Student: The target is a core-binding (CB) domain-containing protein from the Microgenomates group: MFLVLPQHLKSFSLWLTSSGYQPNTIRSYIFDLQFFLKNTNDQLSVESISTFISSNANQNNSLRRLASLSKFCLFAFDQKLTDQNFFLLAKKQSVSTPRFSVSELLSEFSTYLIHQGKSPVTIKNYQSDLRQFIDFCEHQ

The starting nanobody is: QVQLVESGGGLVQVGGSLRLSCVVSGSDSSDYDLGWYRQAPGKRREMVADIFIYDFKIYAGSVKGRFTISRDNAKKTSYLQMNNVKPEDTGVYYCRLEDDSNYWGQGTQVTVSS

Tutor: All structures and binding outcomes here are computed, not measured.

Student: Numbering each chain sequentially, do the binder substitutions Phe52→Val, Asp100→Leu and Ser101→Leu sacrifice binding strength?

Tutor: Yes, predicted strength falls sharply, and no reliable pose emerges. Phe52 in CDR2 originally rests against target Ala67, Ser70 and Lys71, while Ser101 in CDR3 hydrogen-bonds to target Asp78. Valine is smaller and leucine cannot form that bond, so either might contribute.

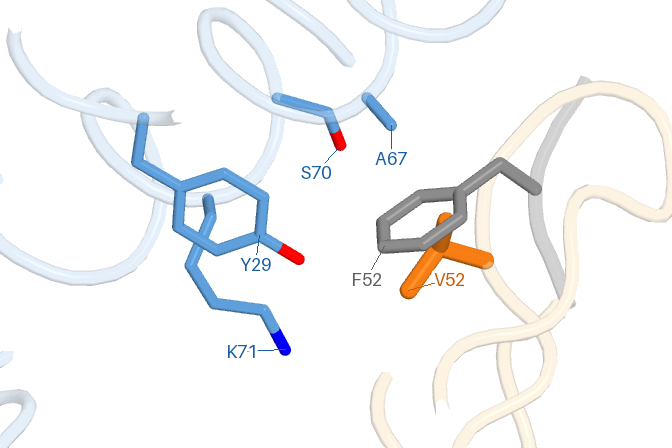
Phe52→Val near target Ala67, Ser70 and Lys71, with the old side chain gray, the new orange and target residues blue. Here and below, any dashes link polar atoms that lie close in one sampled model; a bond that most other predictions lack is treated as absent in the text.

Student: Will Asp50→Thr let the binder engage the target more strongly?

Tutor: No, far less strongly in the model, with no trustworthy pose. Asp50 in CDR2 hydrogen-bonds to target Tyr21 and pairs with target Lys71. Neutral threonine probably suits those partners poorly.

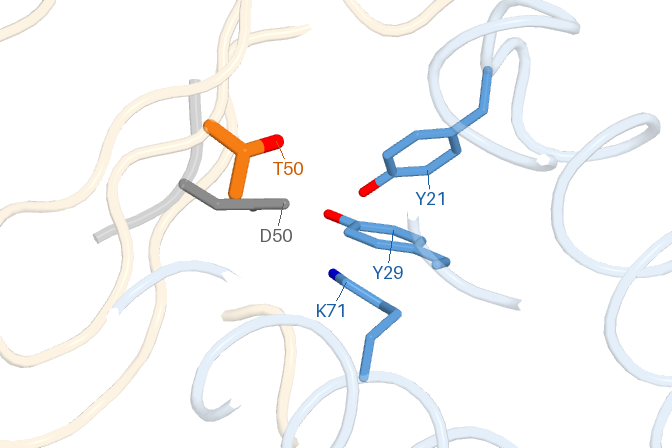
Asp50→Thr near target Tyr21, Tyr29 and Lys71.

Student: Tell me whether Phe52→Pro, Arg96→Gly and Ser101→Asn improve affinity.

Tutor: No, predicted affinity drops steeply, leaving the placement uncertain. Binder Arg96 only grazes the target, so losing the Phe52 ring is a plausible cause, though this step cannot isolate it.

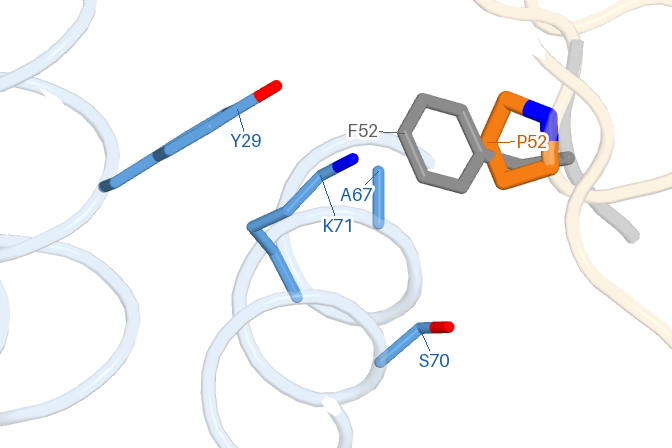
Phe52→Pro, overlaid on the earlier pose, near target Ala67, Ser70 and Lys71.

Student: Do Ile58→Arg, Glu98→Asp and Asn102→Ser do anything to binding?

Tutor: Yes, they strengthen predicted binding, making this the current lead. In CDR2, Ile58 only lies against target Tyr29. Arginine keeps that contact, hydrogen-bonds to target Ser28 and Ser68, and forms a salt bridge with target Asp32, despite the like charge of target Arg64 nearby. Binder Asp98 retains glutamate's contacts, and Ser102 brushes target Leu74. The pose shifts too: binder Asp31 gains a salt bridge to target Lys91, while Asp33 and Asp50 lose theirs. Arginine looks useful, but the credit cannot be divided.

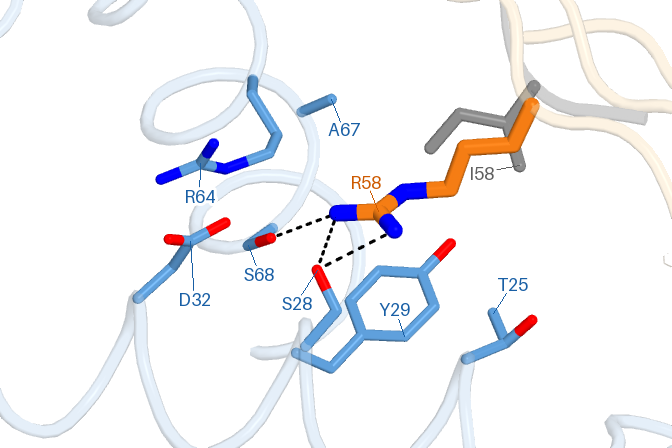
Ile58→Arg among target Ser28, Tyr29, Asp32, Arg64 and Ser68.

Student: With Tyr54→Met, Arg58→Glu and Ser102→Trp, is the binder stronger or weaker than the current lead?

Tutor: Much weaker by prediction, with no dependable pose. Tyr54 in CDR2 covers target Leu63, Leu66, Phe87 and Lys91, which methionine may do less well. Glutamate would also put negative charge near target Asp32.

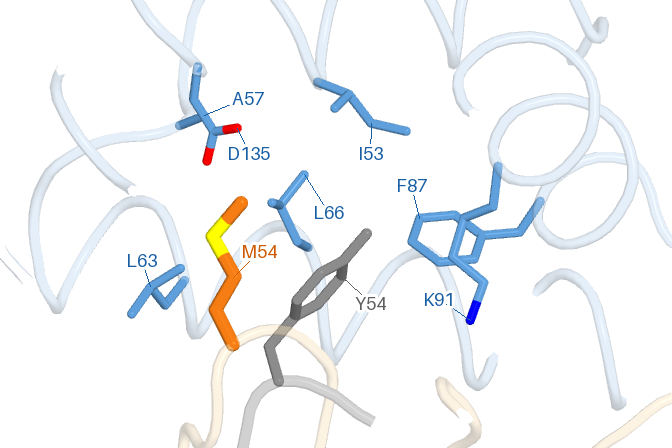
Tyr54→Met near target Leu63, Leu66, Phe87 and Lys91.

Student: Does Asp99→Gly sacrifice binding strength?

Tutor: No, predicted strength improves, and this becomes the current lead. The backbone hydrogen bond from this CDR3 residue to target Asn85 gives way to faint contact with Asn85 and Leu88. Binder Asp100 leaves target Phe77 and pairs with target Lys92. Glycine's flexibility may let the loop settle more comfortably.

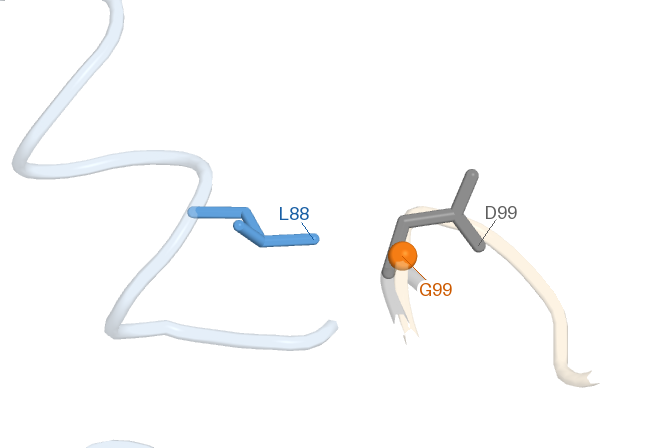
Asp99→Gly near target Leu88.

Student: Will Arg58→Leu let it engage more strongly?

Tutor: No, far less strongly in the model. Leucine touches target Thr25 and Tyr29 but gives up arginine's hydrogen bonds and salt bridge, and binder Asp100 loses its bridge too. This lone substitution suggests that hydrophobic contact cannot replace the polar network at position 58.

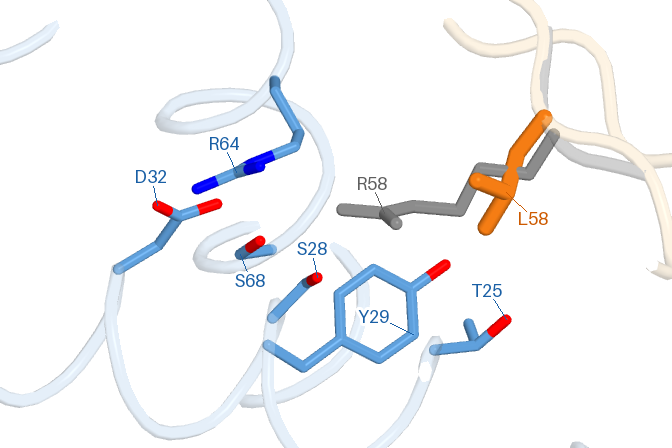
Arg58→Leu among target Thr25, Ser28, Tyr29, Asp32 and Ser68.

Student: Do Asp33→Ser, Arg58→Leu and Asp100→Glu improve affinity?

Tutor: No, expected affinity drops heavily. In CDR1, Ser33 merely skims target Ser70, to which aspartate hydrogen-bonds. Glu100 keeps the bridge to target Lys92 and adds contact with Leu88, but Leu58 again forfeits the polar network, which may be explanation enough.

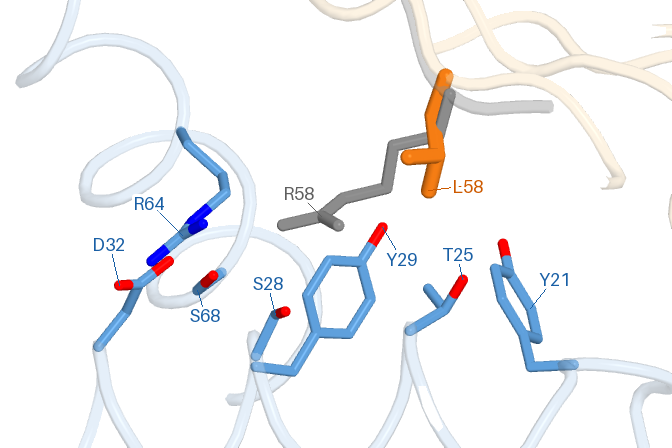
Arg58→Leu near target Ser28, Tyr29, Asp32 and Ser68.

Student: Do Tyr54→Phe, Phe56→Asp and Arg58→Ile affect binding at all?

Tutor: Yes, they greatly weaken predicted binding, and the pose is unresolved. Phe56 in CDR2 lies across target Leu63, Arg64 and Ala67, a partly greasy surface that probably disfavors aspartate. With binder Arg58 also gone, the tyrosine's hydroxyl cannot be judged.

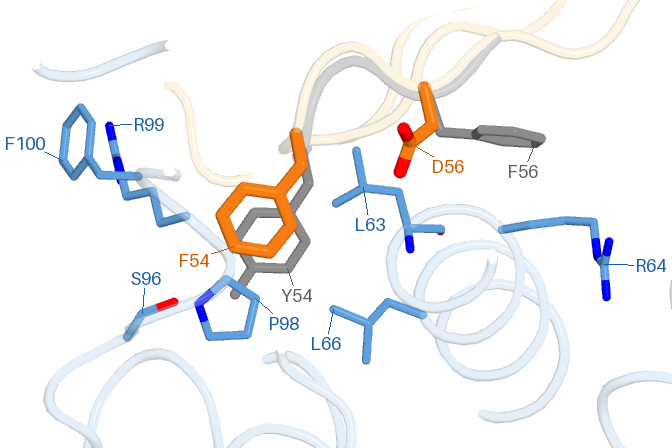
Tyr54→Phe and Phe56→Asp, overlaid on the earlier pose, near target Leu63, Arg64 and Leu66.

Student: Which describes the Asp31→Pro, Tyr59→His and Ser102→Asp variant, stronger or weaker?

Tutor: Far weaker, as computed, without a convincing pose. Binder Tyr59 and Ser102 make only glancing contacts, whereas Asp31 in CDR1 pairs with target Lys91. Proline removes that charge and constrains the backbone, making it a suspect.

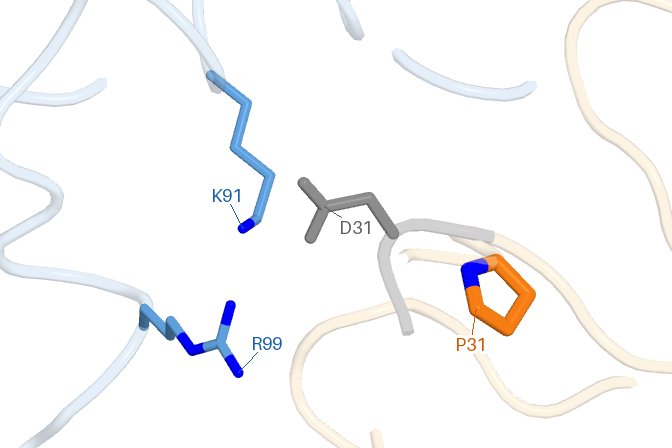
Asp31→Pro, overlaid on the earlier pose, near target Lys91 and Arg99.

Student: Do Asp33→Gly, Ile53→Leu and Asp100→Ser sacrifice strength?

Tutor: Yes, a great deal of predicted strength. Gly33 loses the hydrogen bond to target Ser70, and Ser100 loses the bridge to target Lys92. Leu53 keeps target Lys91 and reaches Phe87, but binder Tyr54 slips off target Leu66 and Phe87. These losses may add up.

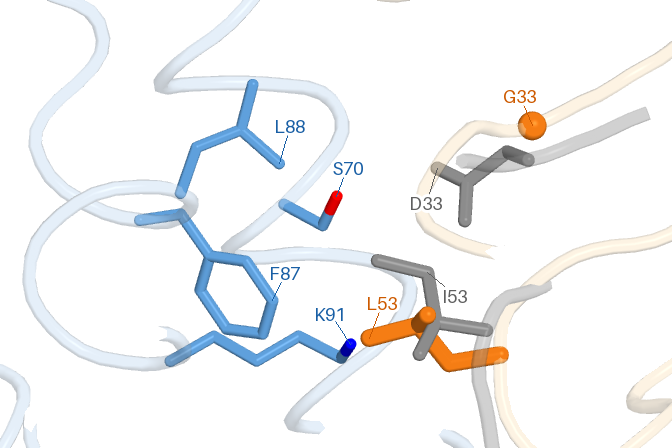
Ile53→Leu and Asp33→Gly near target Ser70, Phe87 and Lys91.

Student: Will Phe52→Met let it engage more strongly?

Tutor: No, less strongly in the model. Methionine keeps target Ala67 but trades Lys71 for Tyr29. Binder Asp33 swaps target Ser70 for Lys71, and Ile53 gains contacts, while Tyr37 leaves target Tyr21 and Asp100 loses its bridge. A rigid ring seems to seat the binder better.

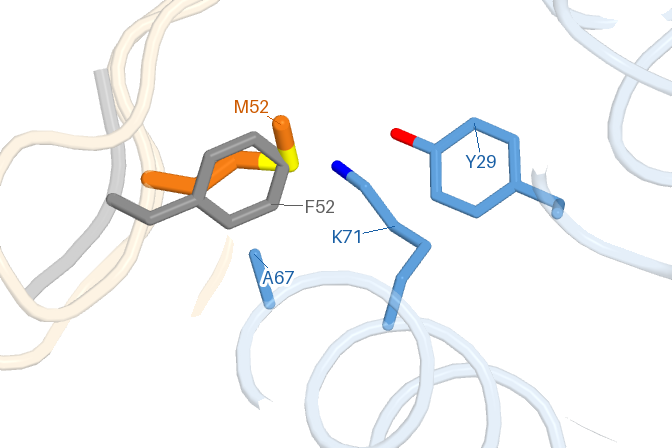
Phe52→Met near target Tyr29, Ala67 and Lys71.

Student: Tell me whether Asp50→Tyr, Phe52→Ala and Tyr54→Arg improve affinity.

Tutor: No, predicted affinity plunges, and no credible pose remains. The binder loses the acid that bonds to target Tyr21 and the rings covering target Ala67 and Leu66. Any of these could matter.

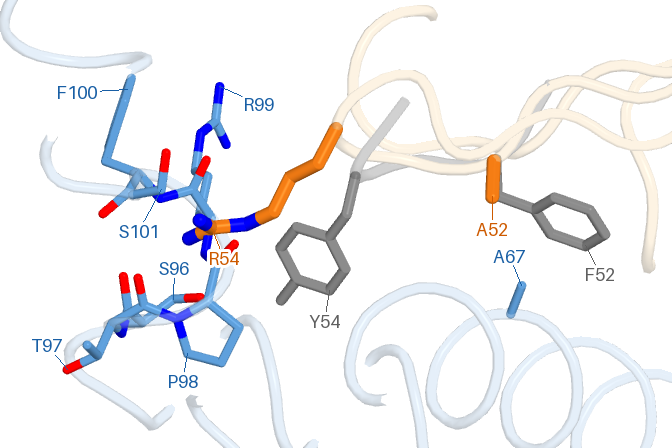
Tyr54→Arg and Phe52→Ala, overlaid on the earlier pose, with target Ala67, Pro98 and Arg99.

Student: Does Asp31→Trp do anything to binding?

Tutor: Yes, it weakens predicted binding severely. Tryptophan still touches target Lys91 but cannot form the salt bridge. Binder Tyr32 gains target Leu88, while Tyr54 loses target Phe87 and Lys91. A small acid appears to suit this spot better than bulk.

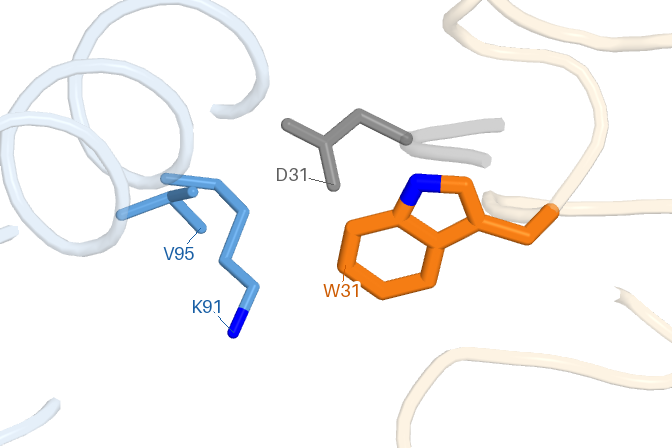
Asp31→Trp near target Lys91 and Val95, with the old binder overlaid on the new pose.

Student: Do Asp33→Ser, Tyr54→Leu and Arg58→Tyr give a stronger binder or a weaker one?

Tutor: A much weaker one is predicted, with its placement in doubt. Tyrosine cannot supply arginine's charge to target Asp32, leucine offers less surface than Tyr54, and serine may miss target Ser70. Their shares are unknown.

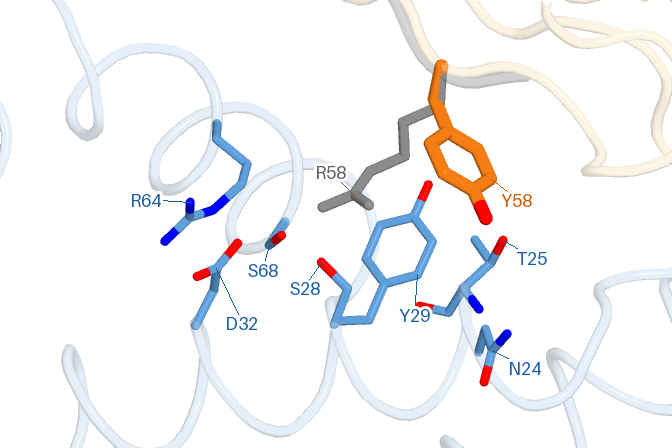
Arg58→Tyr, overlaid on the earlier pose, near target Ser28, Tyr29, Asp32 and Ser68.

Student: Do Asp28→Ile, Leu34→Met and Asp100→Gln sacrifice binding strength?

Tutor: No, predicted strength improves, so this becomes the current lead. Binder positions 28 and 34 make no lasting target contact before or after. Gln100 gives up the bridge to target Lys92 and grazes Phe77 and Leu88, while binder Ile53 gains target Phe87. The contacts do not clearly explain the gain.

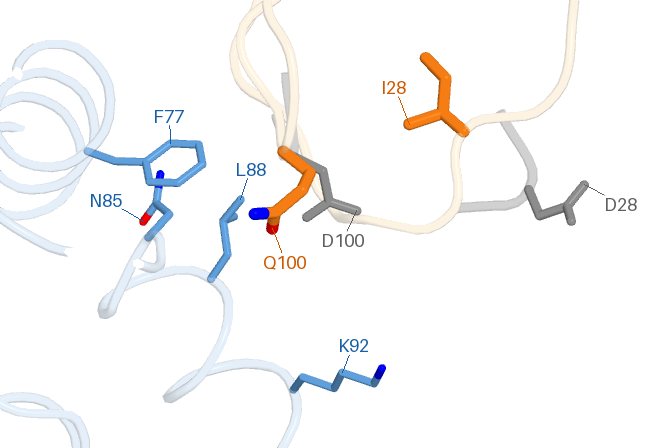
Asp100→Gln and Asp28→Ile, with target Phe77, Asn85, Leu88 and Lys92.

Student: Which design is best overall?

Tutor: That one, which has a confidently modelled interface and far better predicted binding than the start. It carries Asp28→Ile, Leu34→Met, Ile58→Arg, Glu98→Asp, Asp99→Gly, Asp100→Gln and Asn102→Ser: QVQLVESGGGLVQVGGSLRLSCVVSGSISSDYDMGWYRQAPGKRREMVADIFIYDFKRYAGSVKGRFTISRDNAKKTSYLQMNNVKPEDTGVYYCRLDGQSSYWGQGTQVTVSS

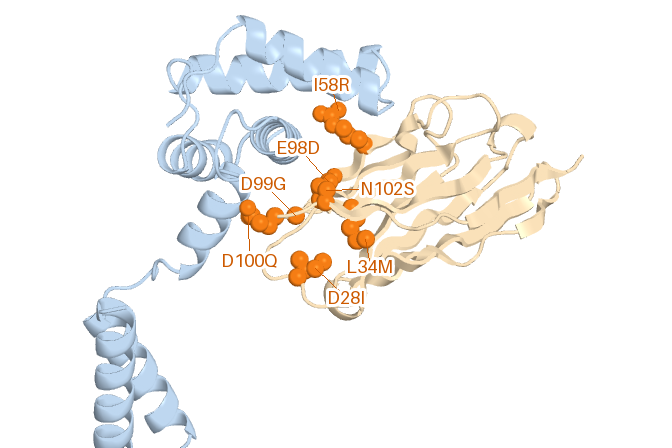
The final complex, target pale blue and binder pale orange, with changed side chains as orange spheres.

Student: What does this target want from a binder?

Tutor: The predictions favor an interface centered on CDR2. Binder Arg58 supplies a long, positive hydrogen-bond donor for target Ser28, Asp32 and Ser68. Binder Phe52, Ile53, Tyr54 and Phe56 cover the helical surface around target Leu63, Leu66, Ala67 and Phe87, with the ring at 52 best supported by a lone substitution.

They also favor small acids: binder Asp31 for target Lys91, Asp50 for target Tyr21 and Lys71, and, less certainly, Asp33 for target Ser70. Framework Tyr37 and Met47 rest against target Tyr21. In CDR3, glycine beats aspartate at 99, and the salt bridge from 100 appears dispensable.

They argue against a hydrophobic residue at 58, bulk at 31, losing the acid at 50 and replacing the CDR2 rings, even where the replacement finds new contacts.